Side-chain changes in a nanobody against a recombinase domain protein

The target is a protein containing a resolvase/invertase-type recombinase catalytic domain, and the sequence used here may be only part of the full protein.

Target sequence: MRAICFIQEVKSGDLTMRQQILICRKALRKLRWPCVQEVYAQAGTEDQPLSLRPGMADLLRAAADGEADVLIVVDAEHLHCGRPELEGLIASLLCYGIHTFGVKCGWIEPGGRHWMALPNYDSEV

The binder is a nanobody of 115 residues, starting from this sequence: QLQLVESGGGLVQAGGSMRLSCAASRNIDDFEMGWHRQAPGKQRELVAKILGDLTVYADSVKGRFTISRDNTKNTVYLQMNSLKVEDTAVYYCAASLPPSGSEYWGQGTQVTVSS

The site on the target takes in a helix carrying A27, K30 and L31, the loop after it, strands carrying H99, F101 and W107, and a loop running from E109 to L118. Residues are numbered sequentially along each chain, not by an antibody scheme. All structures and all effects on binding described here come from computed models of the complex, and none has been measured.

At the start, the binder's CDR2 lies against the target's helix and F101, CDR3 reaches W107 and W115, and several framework residues meet W115, M116 and L118. Each design is compared with its parent, the best design up to that point.

The first design carries A95V, and it ranks worse than the starting sequence. A95, in CDR3, only grazes the target's W115. With valine the complex cannot be modelled reliably, so there are no new contacts to explain the result. A branched side chain may fit poorly at the base of the loop.

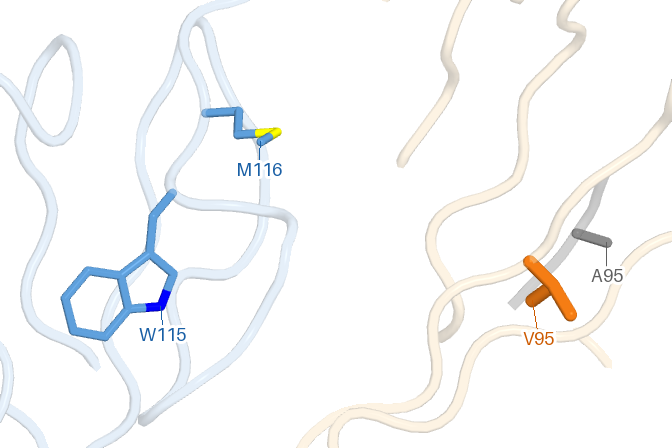
A95V beside target W115 and M116, with the old side chain in gray, the new one in orange and the target's residues in blue. Here and below, any dashes link polar atoms that lie close in one sampled model; some don't hold up in repeat predictions, and the text doesn't count them.

With S96Y, one position along, the modelled interface improves. Serine touches only the target's W115, whereas tyrosine lies against W107, E109, H114 and W115 and forms a hydrogen bond to E109. The large ring probably fills space that serine leaves empty, outweighing a lost contact between binder P99 and target H99. S96Y is carried forward.

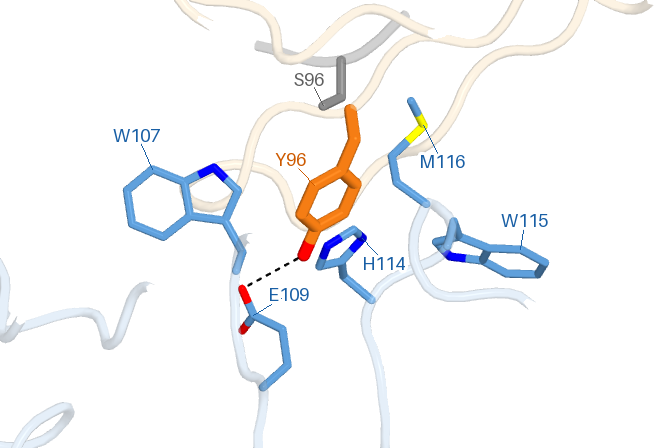
S96Y with target W107, E109, H114, W115 and M116.

D53G, in CDR2, makes computed binding go down. The aspartate forms a salt bridge with the target's R32, rests against K30 and shares a backbone hydrogen bond with it. Glycine keeps only a faint contact with K30. Since the backbone bond goes too, the added flexibility may be loosening the turn.

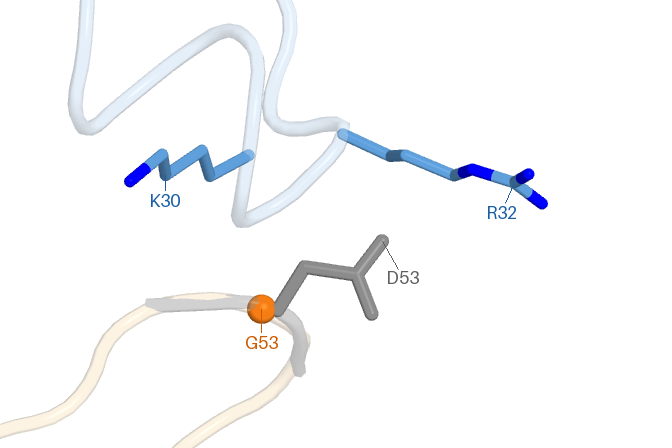
D53G with target K30 and R32.

Y96H+S100P ranks about level with the parent. Histidine gives up the tyrosine's contacts, and position 100 makes no lasting contact as either serine or proline. Elsewhere, binder K49 gains contact with target C105, while binder P99 meets W107 and makes a backbone hydrogen bond to H99. These gains may offset the loss, but the two changes cannot be separated, and the parent stays.

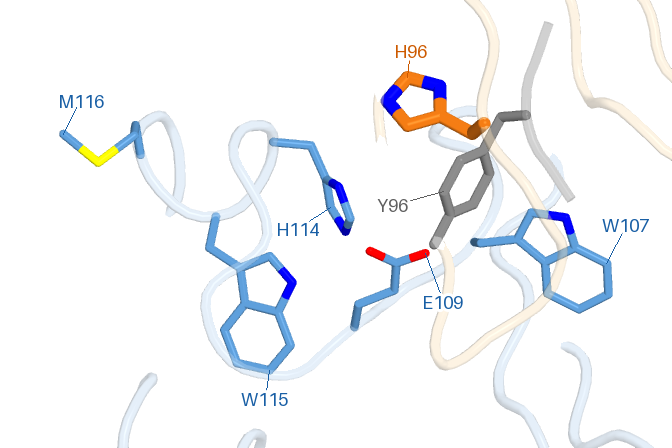
Y96H with target W107, E109, H114, W115 and M116.

The design with L54F is expected to be a weaker binder. In the parent, this CDR2 leucine nestles among the target's A27, K30, L31 and F101, where helix meets strand. Phenylalanine yields no dependable model of the complex. It is also hydrophobic, so the likely trouble is the size and rigidity of its ring.

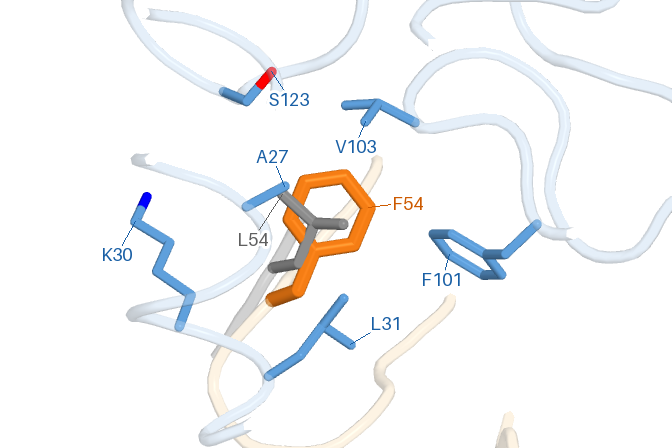
L54F with target residues including A27, K30, L31 and F101.

E32L, in CDR1, makes predicted affinity fall sharply. The glutamate lies against the target's M116, and leucine might seem a natural partner for methionine. Yet the changed binder finds no convincing placement on the target, and that one original contact does not explain so large a drop.

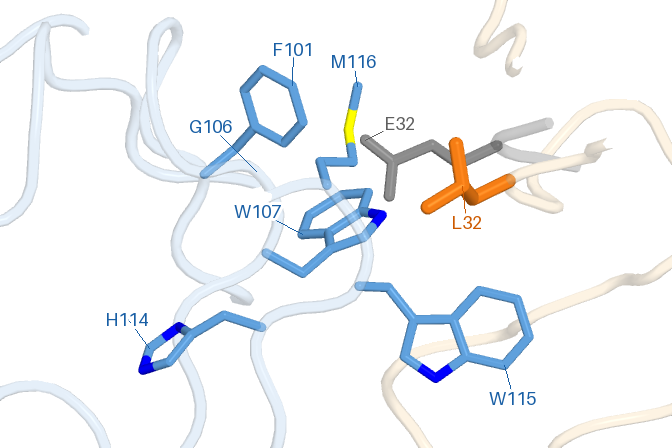
E32L with target residues including F101, G106, W107 and M116.

D53N ranks worse than the parent. Asparagine has nearly the shape of aspartate but lacks the charge needed for a salt bridge with the target's R32. This suggests that the charge matters, although the model is too uncertain to show what asparagine touches.

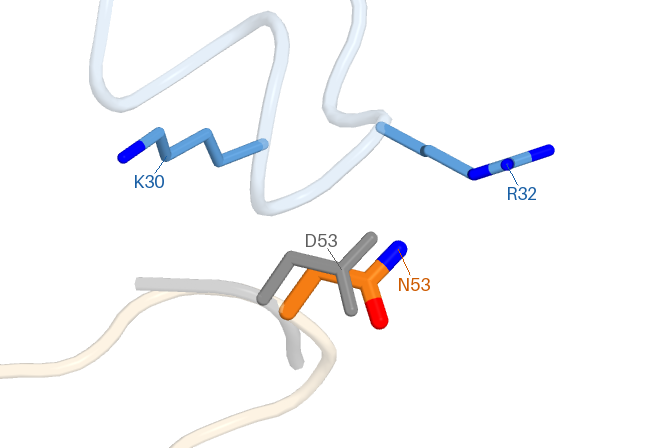
D53N with target K30 and R32.

With P98Y, in CDR3, predicted affinity rises. Proline touches only the target's W107. Tyrosine keeps that contact, adds H99 and E109, and forms a hydrogen bond to H99, while binder L51 loses its contact with target W33. As at position 96, a ring with a polar tip seems to suit this mixed aromatic and polar surface. The parent now carries S96Y+P98Y.

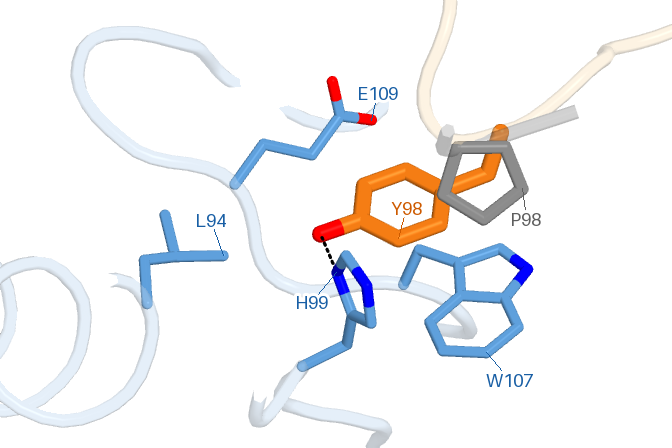
P98Y with target L94, H99, W107 and E109.

E103R leaves computed binding essentially unchanged. This CDR3 glutamate rests against the target's W115 and forms a hydrogen bond to it. Arginine keeps the packing without the bond, and binder L46 loses touch with target M116. The sign of the charge appears to matter little here, and the change is not kept.

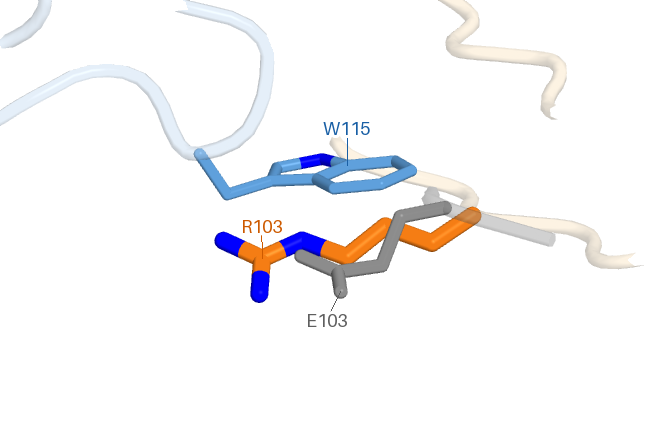
E103R with target W115.

With D53T, the modelled interface deteriorates. Threonine preserves the backbone hydrogen bond with the target's K30 and adds another to the K30 backbone, but the packing against K30 and the salt bridge with R32 disappear. Binder E103 also stops packing against target W115. An extra hydrogen bond apparently cannot make up for what aspartate provides.

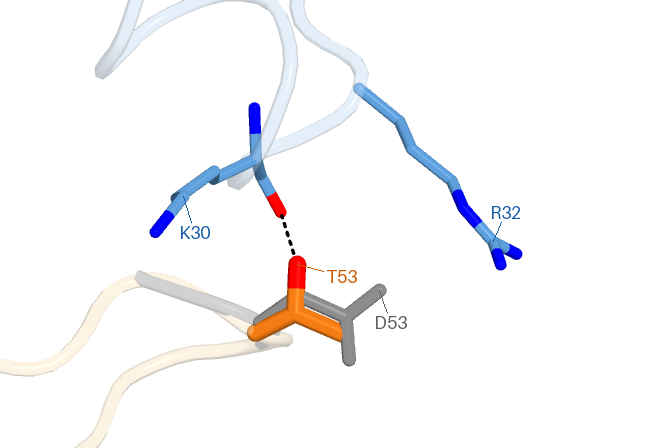
D53T with target K30 and R32.

Y96L+Y98S is expected to give a weaker binder. Leucine at 96 touches only the target's W115, and serine at 98 makes no lasting contact, so the hydrogen bonds to E109 and H99 are both gone. Binder P99 picks up target M1 and W107, and binder L51 regains W33, but this seems too little to replace the two rings.

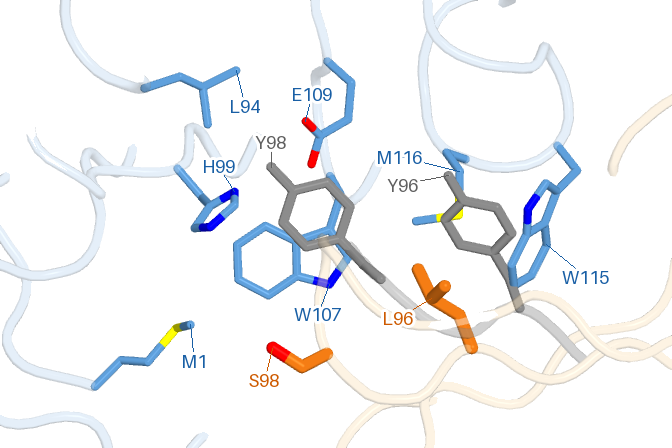
Y96L+Y98S with target residues including H99, W107, E109 and W115.

With V56N+G101R, computed binding goes up. In CDR2, asparagine keeps the valine's contact with the target's L118 and adds a hydrogen bond to the backbone of V103. In CDR3, where glycine had no steady partner, arginine lies along target E109, forms a salt bridge with it and donates a hydrogen bond to the backbone of P110. Binder L51 also recovers its contact with W33. Either change or both could account for the gain, and both join the parent.

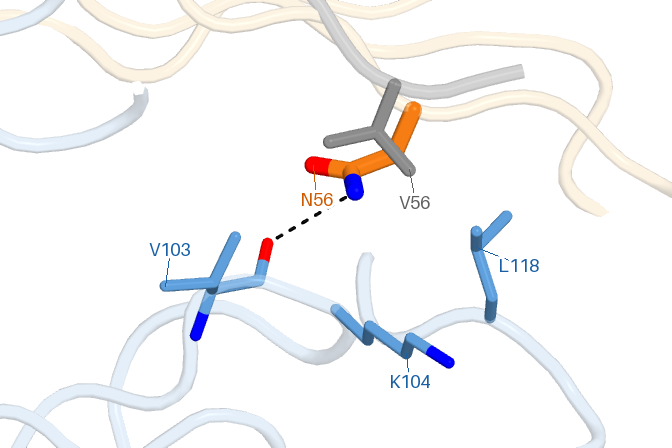
V56N with target V103, K104 and L118.

E32L, made again on this new parent, ranks worse. Here the glutamate only brushes the target's G106, W107 and M116. Leucine settles against M116, but the binder's framework residue H36 loses its own contact with that methionine. The change may simply trade one contact for another while removing a useful polar group.

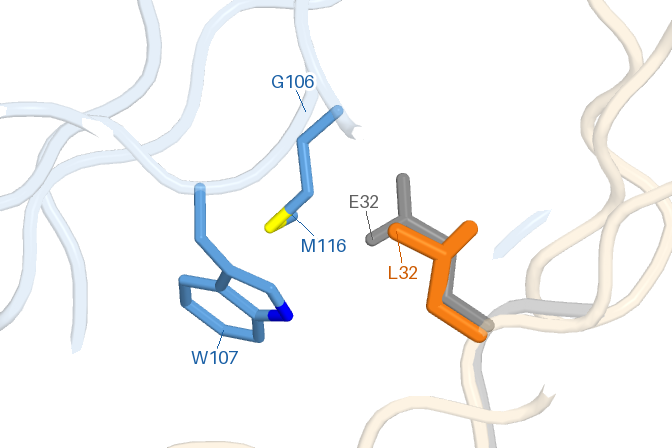
E32L with target G106, W107 and M116.

Predicted affinity also falls with E32W. Tryptophan reaches the target's F101 and G106, but binder H36 again loses M116, binder L51 loses W107, and binder R69 comes close to the target's R32, another positive charge. The bulky ring may shift the binder enough to spoil contacts elsewhere.

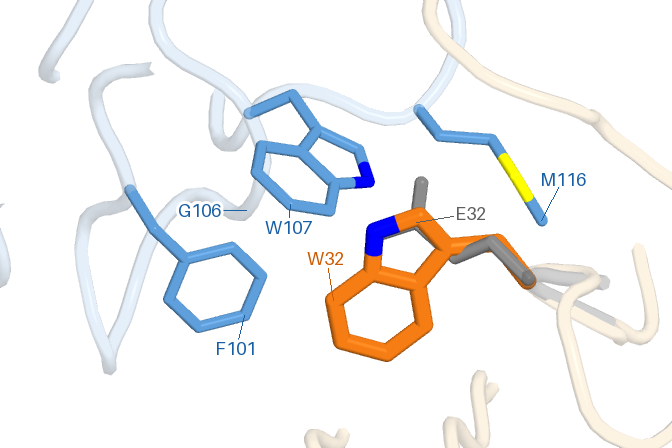
E32W with target F101, G106, W107 and M116.

The modelled interface deteriorates with Y96S+P99T. Serine keeps contact with the target's W115 and forms a hydrogen bond to H114, but lacks the tyrosine's bond to E109 and its packing against E109, H114 and M116. Threonine only skims M1 and H99, where proline sat against H99. Binder Y98 gains contact with H114, while binder R101 loses its bond to P110. Losing Y96 plausibly contributes, given the earlier result for S96Y alone, though P99T may share the blame.

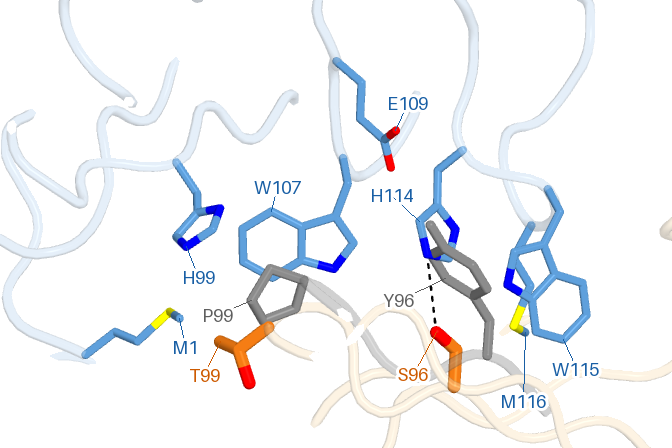
Y96S+P99T with target residues including H99, E109, H114 and W115.

K49Q+Y98V brings computed binding down. In CDR2, glutamine still touches the target's M116 but lacks the lysine's hydrogen bond to the backbone of C105. Valine at 98 touches M1, H99 and W107, without the tyrosine's bond to H99 or its reach to E109. Binder E32, N56 and Y96 gain some packing, while H36 loses M116 and R101 loses its bond to P110. The missing hydrogen bonds are a likely cause, but neither change is tested alone.

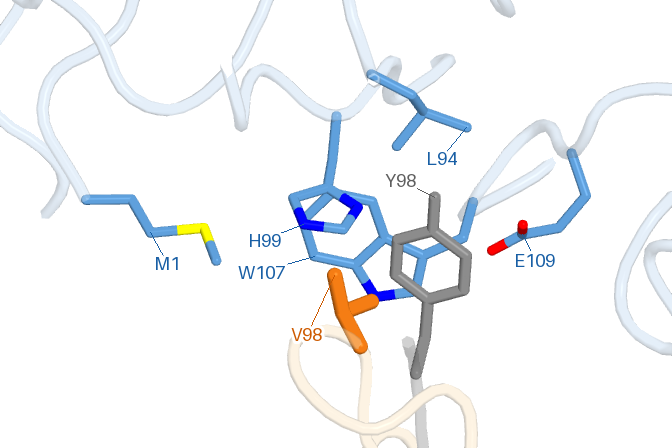
Y98V with target M1, L94, H99, W107 and E109.

The best design overall is V56N+S96Y+P98Y+G101R. It ranks far better than the start, and its interface is predicted with confidence.

Final sequence: QLQLVESGGGLVQAGGSMRLSCAASRNIDDFEMGWHRQAPGKQRELVAKILGDLTNYADSVKGRFTISRDNTKNTVYLQMNSLKVEDTAVYYCAAYLYPSRSEYWGQGTQVTVSS

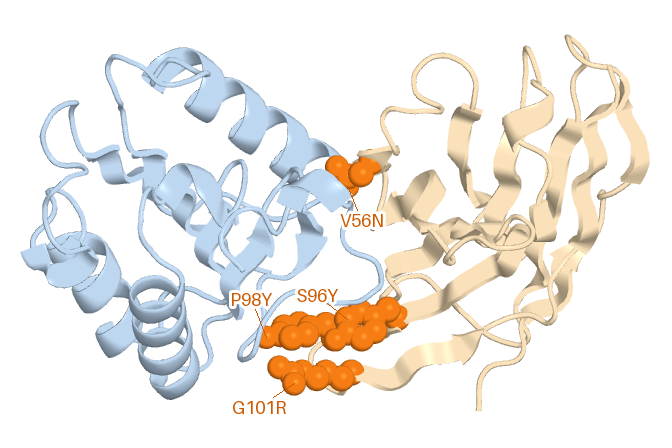
The whole final complex, with the target in pale blue, the binder in pale orange and the side chains of V56N+S96Y+P98Y+G101R as orange spheres.

Against this target, the predictions favor a CDR3 with large side chains that both pack and form hydrogen bonds. Tyrosines at binder positions 96 and 98 cover the target's H99, W107, E109, H114 and W115. Arginine at 101, facing target E109, and asparagine at 56, facing the backbone of V103, are favored as a pair. In CDR2, the models prefer aspartate at 53 for the salt bridge with target R32, and leucine at 54 for the hydrophobic patch between the helix and F101. Binder L51 extends that patch, K49 bonds to the backbone of target C105, and binder H36, A94, E103 and W105 surround target W115, with position 103 tolerating either charge.

The predictions argue against removing the charge at binder position 53, against the larger phenylalanine at 54 or valine at 95, and against hydrophobic replacements for E32, even ones that add contacts. Designs that shrink the tyrosines, always alongside another change, rank level at best. New contacts seem to help most when the existing salt bridge and hydrogen bonds stay in place.